# A nanobody against a molybdopterin synthase sulfur carrier subunit

A methionine, its flexible, greasy side chain projecting from a β-strand, lay at the centre of this binding site. It belonged to the target, the sulfur carrier subunit of molybdopterin synthase from Rhodanobacteraceae. Binding was never measured: every structure and outcome here was computed.

Target sequence: MIHVHLRYFASFAEATGRDAETLMIDHQDGAALFATLSARFQFRMPMARVRLAVNDHFVDWTHRLQDGDHVVFIPPVSGG

Starting nanobody: QVQLVESGGGVVQTGDSLMLSCTVSGHTSSIKVLGWFRQTPRKQREFVAAIASESDTTIYGNSVKGRFTVSRDNAKNMVYLRMNSLKPEDTAVYFCAVATSGFVSITDADFYDYWGQGTQVTVSS

Here is the predicted structure of the unmutated complex.
């Protein structure tokens, strides 16, 4: 298992009821993590519209998460 | 099924150290995370610390980080919580708990499937 630190913004914070949390999870990529969280908290935004950031860098959804990673789901810029 | 029994609670003074133990039995191969929570009569259960069953990964609540240490001895099926520099606000019933899922929100008690009966720790000023 690995531990990851999530930060939630915008609709993700509303859906989860929190702005941050720590998860212990099996080894997986960002897509699998998003799918699990989306199913649990009923995210309204599909993965295709979201960017994955890990440790302050945008990465592909196939990025394998590492122990201690800081993970953020970045929604599209709606103001523009 | 998993059974958990805590021990080592008691009455101590501010600044003292205390070590809690949790004996784990039953279907221990299903365990993914071992954790400690605490509860006072007026508050919901508070996350204290957790350790992964198969690695050295440990997570601590902000109020105990630097003072408490969680560890395990898989050969003896034991989990430990060493509590240093105890304060009156550490007074609580301490529970060990285990999660068997491959997905655990560490600080959320609802993710832990099996719970001990708790042991009282009282820290006098």
């Amino acid at each position: 298992m690995i531990h990851v630190h999530l930060r939630y913004f915008a609709s993700f914070a509303e859906a989860t009821g929190r702005d941050a949390e720590t998860l212990m999870i099996d080894h997986q990529d960002g897509a699998a993590l998003f799918a699990t969280l989306s199913a649990r908290f009923q995210f309204r935004m599909p993965m295709a519209r979201v960017r994955l950031a890990v440790n302050d860098h945008f990465v592909d959804w196939t990025h394998r998460l590492q122990d201690g990673d800081h993970v953020v789901f970045i929604p599209p810029v709606s103001g523009g | 099924q998993v059974q958990l029994v805590e021990s080592g609670g008691g009455v101590v003074q501010t600044g003292d150290s205390l070590m809690l133990s949790c004996t784990v039995s039953g279907h221990t191969s299903s365990i993914k995370v071992l954790g400690w929570f605490r509860q006072t009569p007026r508050k919901q259960r508070e996350f204290v610390a957790a350790i992964a069953s198969e690695s050295d990964t440990t997570i601590y609540g902000n109020s105990v980080k630097g003072r408490f240490t969680v560890s395990r001895d898989n050969a003896k099926n034991m989990v430990y919580l060493r509590m240093n520099s105890l304060k009156p606000e550490d007074t609580a019933v301490y529970f060990c708990a285990v999660a068997t899922s491959g997905f655990v929100s560490i600080t959320d008690a609802d993710f832990y499937d099996y719970w001990g009966q708790g042991t009282q720790v009282t820290v006098s000023s």

Numbering is sequential along each chain, not by an antibody scheme. The methionine, target Met24, touched all three of the nanobody's binding loops (CDRs), and CDR3 ran alongside its strand, joined by backbone hydrogen bonds. Each trial mutated the running best, initially the starting nanobody, and was compared with it.

## CDR3 along the target strand

Trial 1 combined Gly102Asn and Phe103Gly in CDR3. Gly102 had hydrogen-bonded to the backbone of target Asp26, while Phe103 rested against target Leu23, Ile25, Thr36, Leu37 and Arg40. Modelled with the target, the variant was seemingly a far weaker binder. It had no reliable pose. Removing the ring plausibly emptied a largely hydrophobic pocket, though asparagine may have contributed.

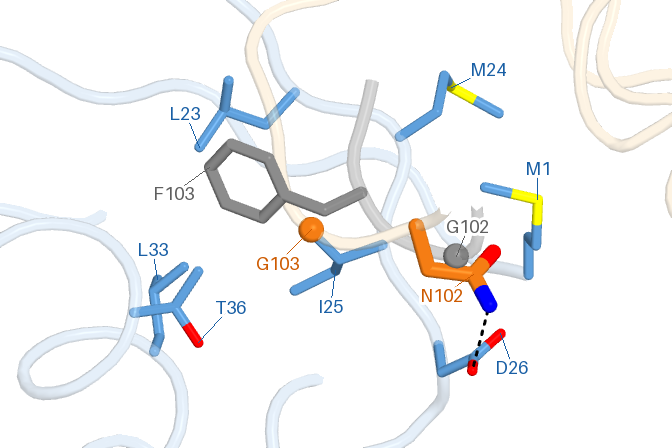
Gly102Asn and Phe103Gly near target Leu23, Ile25, Asp26 and Thr36, with old side chains gray, new ones orange and target residues blue. These views use one predicted model apiece and draw its polar contacts as dashes; the text goes by what most predictions agree on, which may be fewer bonds.

Trial 2 paired Ala52Val in CDR2 with Ile106Thr in CDR3. Both original residues touched target Met24; Ile106 also contacted target Leu23 and Thr22, bonding to the latter's backbone. The predicted effect on binding was strongly unfavorable. With no dependable complex to inspect, crowding by valine and lost hydrophobic surface at 106 both remained possible causes.

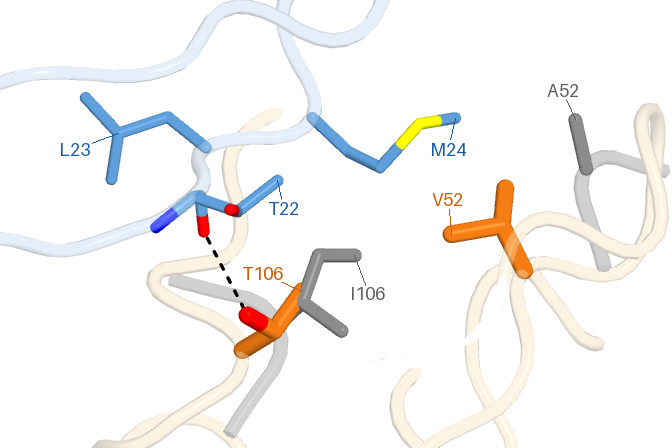
Ala52Val and Ile106Thr beside target Thr22, Leu23 and Met24.

Trial 3 made Ser105Tyr and Phe111Asp in CDR3, where Ser105 had hydrogen-bonded to target Glu21 and Phe111 lay against target Arg40. The binder ended up with much worse predicted binding. Its placement became uncertain. Tyrosine may have fitted poorly, or aspartate may have been no substitute for a ring against arginine.

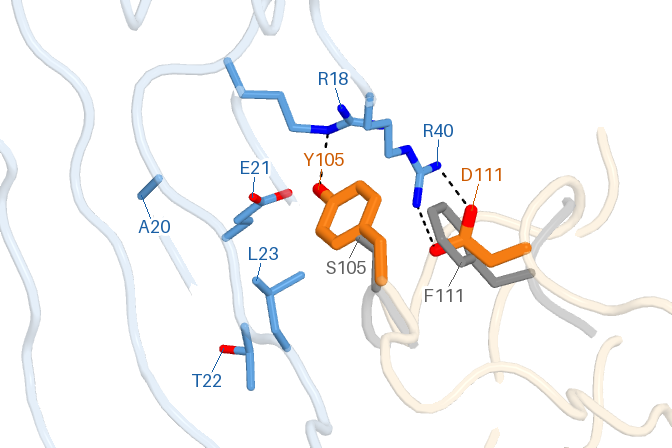
Ser105Tyr and Phe111Asp with target Arg18, Glu21 and Arg40.

## Around target Arg18, Glu21 and Arg40

Trial 4 introduced Thr107Asp at a CDR3 position without lasting target contact. The modelled variant appeared to bind more strongly and became the running best. Asp107 formed a salt bridge with target Arg18, suggesting that an idle position had been put to use by complementing a nearby charge.

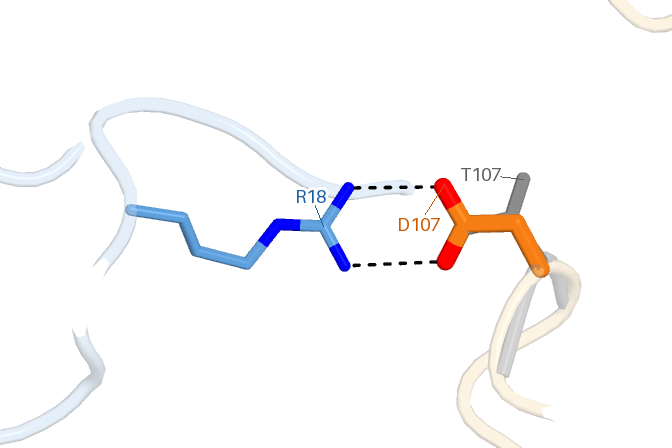
Thr107Asp and target Arg18.

Trial 5 brought Ser105Arg and Ile106Val. Ser105 still bonded to target Glu21, and Ile106 lay against target Thr22 and Met24. The computed verdict was favorable, and both mutations were carried forward. Arg105 made a salt bridge with target Glu21, hydrogen-bonded to the backbone of target Thr16, and packed against target Arg18, Glu21, Leu23 and Phe41. Val106 kept its backbone bond and added target Leu23. These gains apparently outweighed the like charges of Arg105 and target Arg18, though the trial did not separate the mutations.

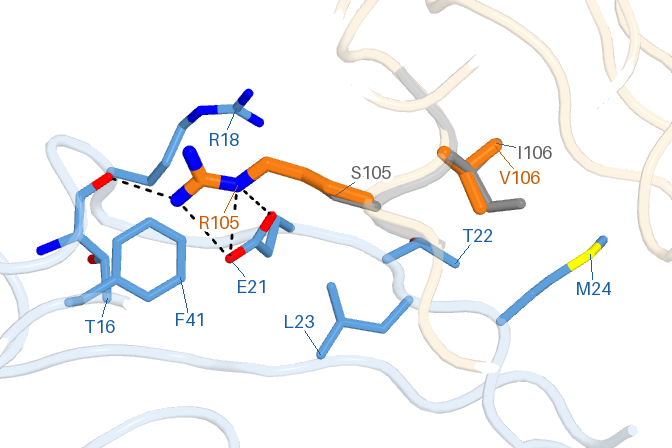
Ser105Arg and Ile106Val among target Thr16, Arg18, Glu21, Leu23 and Phe41.

Trial 6 combined Arg105Lys with Phe111Leu, altering that arginine network and the ring on target Arg40. Binding was predicted to be far weaker. No convincing pose emerged. Lysine keeps the charge and leucine the hydrophobicity, but each lacks its predecessor's flat group, and either loss could have mattered.

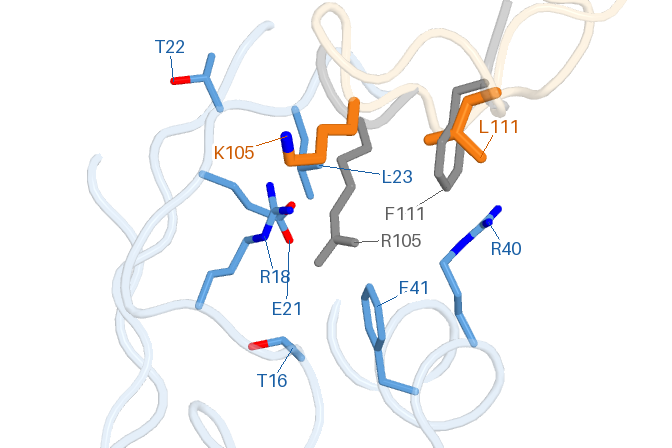
Arg105Lys and Phe111Leu near target Thr16, Glu21 and Arg40.

## Target Met1, Met24 and the neighbouring pocket

Trial 7 made Ile51Phe in CDR2 and Val104Thr in CDR3. Ile51 only grazed target Met24, while Val104 bonded to its backbone. The predicted effect was neutral, and neither was kept. Phe51 stayed marginal, and Thr104 preserved the bond, which needs no particular side chain. Binder Glu54 gained a backbone partner in target Met1, perhaps offsetting the loss of Met24 packing by binder Ala52 and Thr57.

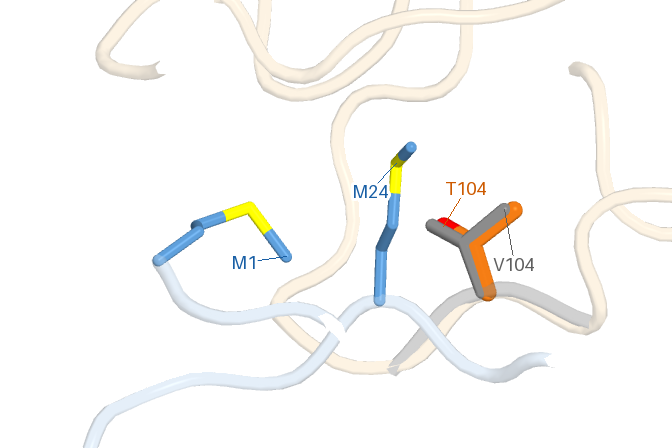
Val104Thr with target Met1 and Met24.

Trial 8 joined Val33Asn in CDR1 with Phe103Trp. Val33 had touched target Met1 and Met24, and Phe103 occupied the pocket. In the prediction, the binder ended up binding far worse. Trp103 kept the pocket contacts and reached target Phe41, but Asn33 lost target Met1. Binder Thr57 left target Met24, and a salt bridge between binder Lys32 and target Asp26 disappeared. A polar group between methionines, or an oversized ring, may have shifted the fit.

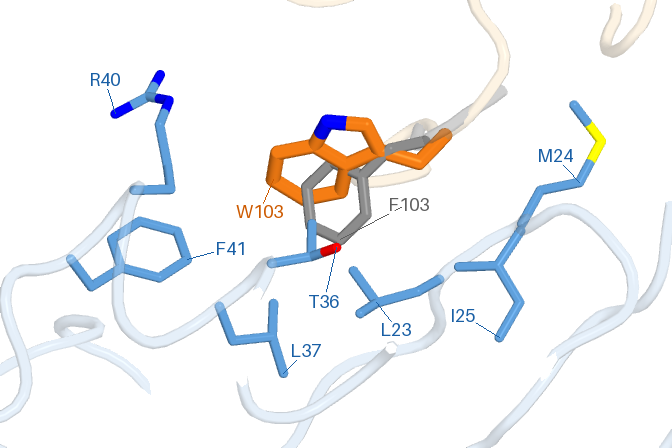
Phe103Trp among target Leu23, Ile25, Leu37, Arg40 and Phe41.

Trial 9 tested Glu54Asn in CDR2, where glutamate had no consistent contact. The modelled variant seemed no different as a binder and was set aside. Asn54 merely brushed target Met1 and binder Thr57 lost target Met24, suggesting a peripheral position.

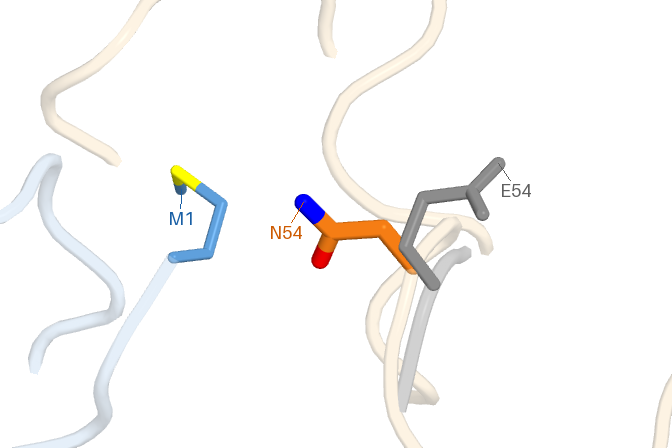
Glu54Asn near target Met1.

## The Glu21 end of the strand

Trial 10 combined Arg105Tyr and Val106Lys, replacing the partner of target Glu21 and the valine against target Thr22, Leu23 and Met24. The computed call was strongly unfavorable. The nanobody found no settled position. Tyrosine cannot form arginine's salt bridge, and lysine may have brought charge onto a mostly nonpolar surface.

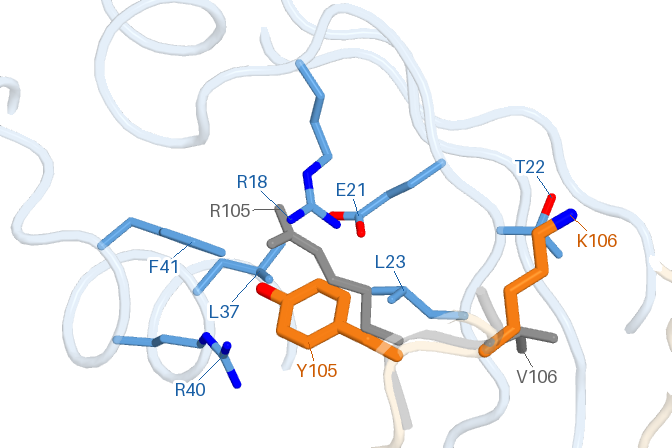
Arg105Tyr and Val106Lys near target Glu21, Thr22 and Leu23.

Trial 11 made Arg105Trp alone, exchanging the residue that linked target Thr16 and Glu21. Predicted binding came out much worse. Trp105 packed on the same four target residues and hydrogen-bonded to Glu21, but lacked the salt bridge and the Thr16 bond. Binder Ala52 and Thr57 also left target Met24. Bulk apparently could not replace arginine's polar interactions.

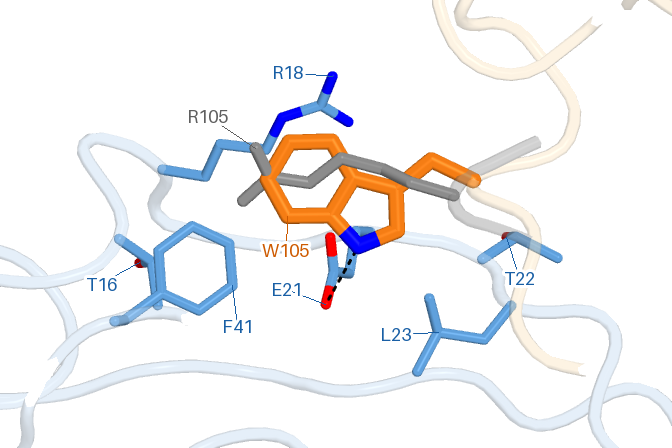
Arg105Trp with target Thr16, Arg18, Glu21 and Phe41.

Trial 12 paired Asp107Thr with Phe111Leu, at the contacts with target Arg18 and Arg40 respectively. This variant was modelled as a far weaker binder. Each new side chain scarcely reached its arginine, and some packing on target Leu23 and Met24 vanished. The lost salt bridge probably contributed, given trial 4, and Phe111Leu had now appeared in two large setbacks.

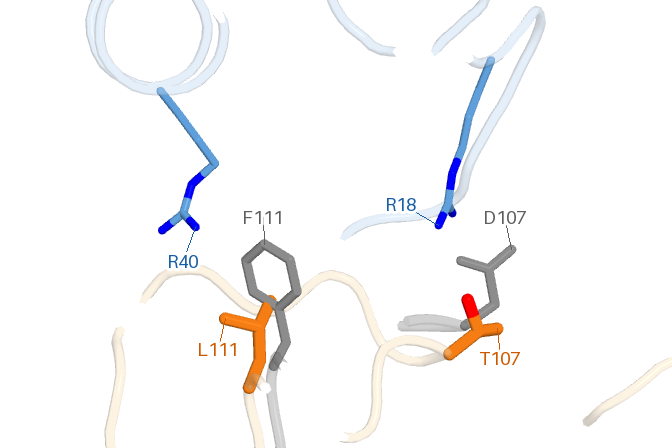
Asp107Thr and Phe111Leu with target Arg18 and Arg40.

## Around target His3 and Asp26

Trial 13 made Lys32Arg in CDR1 and Ile59Thr in CDR2. Lys32 touched target Met1 and paired with target Asp26; Ile59 lay on target His3 and Thr22. The predicted effect was unfavorable. Arg32 kept both interactions, whereas Thr59 lost target His3, and other binder residues lost packing on target Leu23 and Met24. The smaller, more polar threonine was the likelier cause, though it was not tested alone.

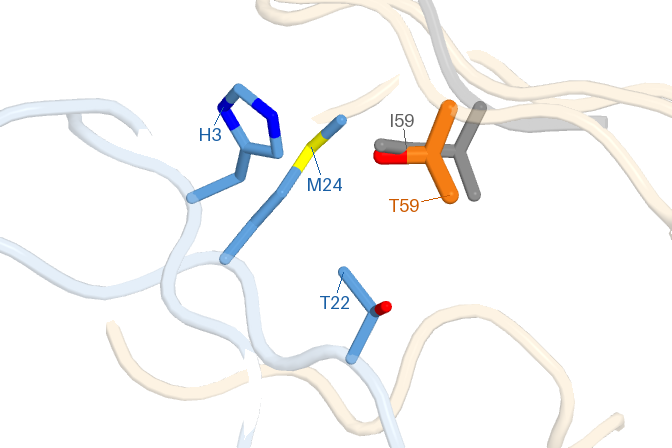
Ile59Thr beside target His3, Thr22 and Met24.

Trial 14 combined Gly102Ile, at the backbone bond to target Asp26, with Arg105Gln, at the salt bridge to target Glu21. The binder was predicted to end up binding far worse. Ile102 kept its bond and packed on target Asp26, although binder Lys32 lost its bridge there. Gln105 hydrogen-bonded to target Glu21 but lost target Thr16, Arg18 and Phe41, so reduced reach and charge offered a plausible explanation.

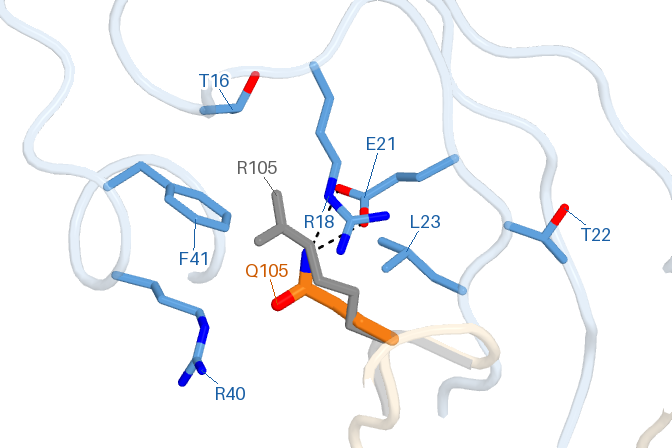
Arg105Gln with target Thr16, Arg18, Glu21 and Leu23.

Trial 15 brought Thr57Ser in CDR2 and Tyr112Trp in CDR3. Thr57 had rested on target His3 and Met24, while Tyr112 had no stable contact. The modelled variant looked a stronger binder and became the running best. Ser57 kept target Met24 and hydrogen-bonded to target Asp67 and to the backbone and side chain of target His3. Binder Ser55 gained a bond to the backbone of target Met1, while Val106 lost some packing. Dropping a methyl group may have let CDR2 settle closer, though an indirect effect of Trp112, still without steady contact, could not be excluded.

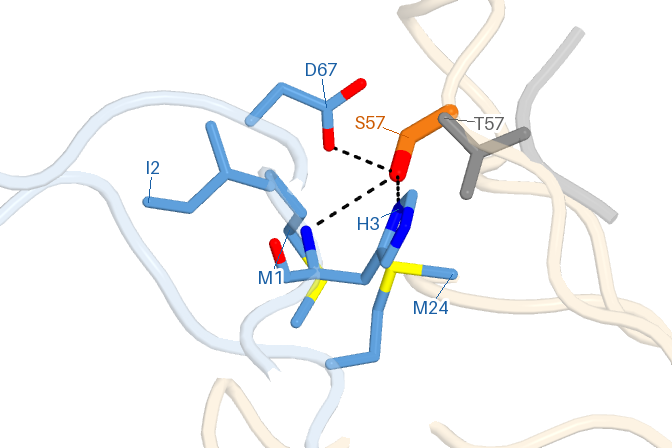
Thr57Ser with target Met1, His3, Met24 and Asp67.

Trial 16 made Lys32Leu and Gly102Leu, changing the salt-bridge and backbone partners of target Asp26. The computed call was neutral, and the running best stood. Leu32 kept target Met1 but gave up the bridge, and binder Val33 lost Met1. Leu102 retained its bond and packed on target Asp26. Either the bridge mattered little or the new packing compensated.

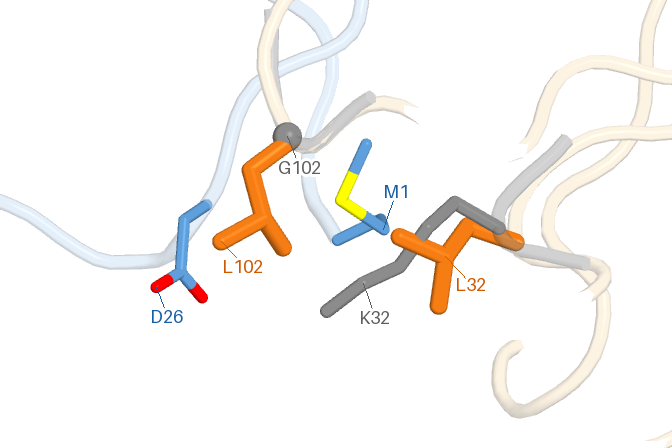
Lys32Leu and Gly102Leu near target Met1 and Asp26.

## Target Thr22 and the edges of CDR3

Trial 17 tested Val106Ile, where valine now packed only on target Thr22 and bonded to its backbone. Predicted binding stayed about the same, and valine remained. Isoleucine made the same contacts, although binder Val33 lost target Met1. This near equivalence suggested that Ser105Arg had driven the gain in trial 5.

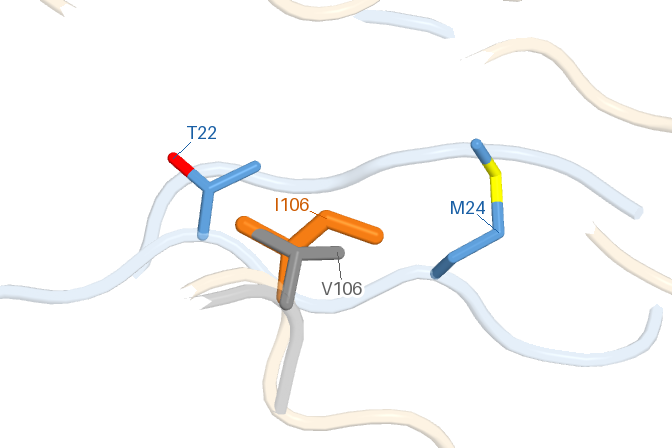
Val106Ile beside target Thr22 and Met24.

Trial 18 introduced Ser101Asn at a CDR3 residue that hardly reached target Met1. The variant was modelled as a comparable binder and was not adopted. Asparagine was equally marginal, probably too distant to matter.

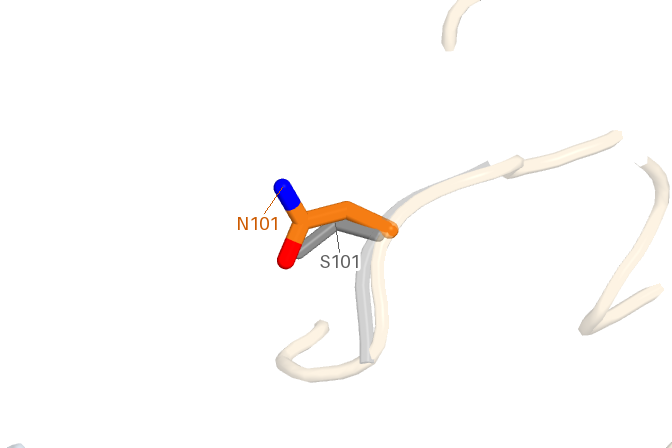
Ser101Asn, with no target residue close enough to draw.

Trial 19 made Ala109Val at a CDR3 position lacking steady target contact. Its predicted effect on binding was neutral, so alanine stayed. Valine also remained clear of the target, presumably leaving its extra bulk unused.

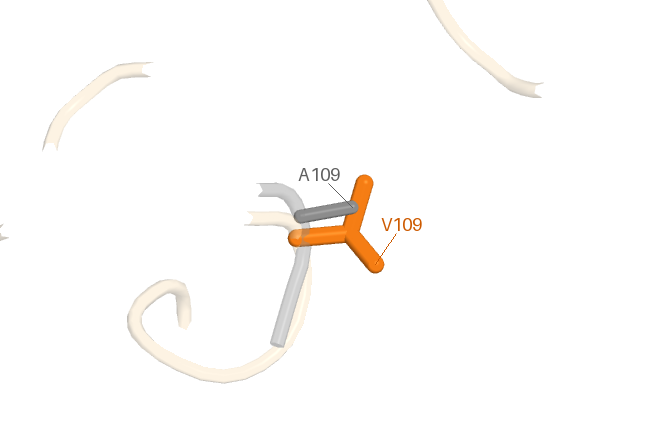
Ala109Val, with no target residue within drawing range.

## What this target wants from a binder

The overall best came from trial 15 and carried Thr57Ser, Ser105Arg, Ile106Val, Thr107Asp and Tyr112Trp. It was predicted to bind far better than the start, through a confidently modelled interface.

Final nanobody: QVQLVESGGGVVQTGDSLMLSCTVSGHTSSIKVLGWFRQTPRKQREFVAAIASESDSTIYGNSVKGRFTVSRDNAKNMVYLRMNSLKPEDTAVYFCAVATSGFVRVDDADFWDYWGQGTQVTVSS

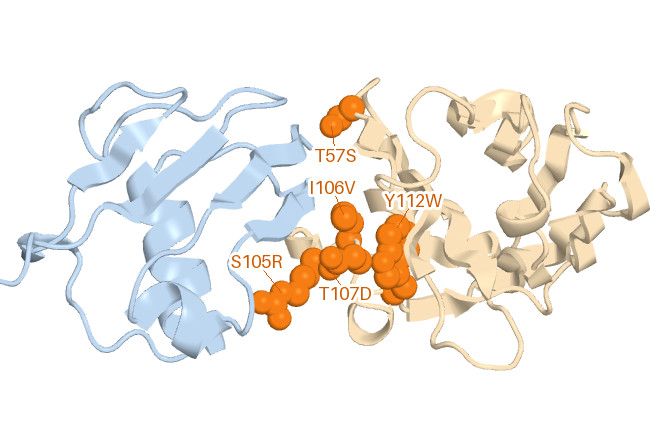
The final complex, with the target pale blue, the binder pale orange and side chains differing from the start as orange spheres.

The predictions favored a CDR3 whose residues 102, 104 and 106 paired with the target backbone, with phenylalanine at 103 in the hydrophobic pocket and valine or isoleucine at 106. The clearest preferences were arginine at 105, reaching target Glu21 and Thr16, and aspartate at 107, facing target Arg18. Paired mutations gave more tentative support to phenylalanine at 111 against target Arg40, serine at 57 beside target His3 and Asp67, and nonpolar residues at 33, 52 and 59 around target Met24.

The changes to avoid, by these predictions, were replacing binder Arg105, removing the rings at 103 or 111, and putting polar side chains at 33, 59 or 106, although most were tried only in pairs. The substitutions at peripheral binder positions 54, 101 and 109 offered no predicted gain.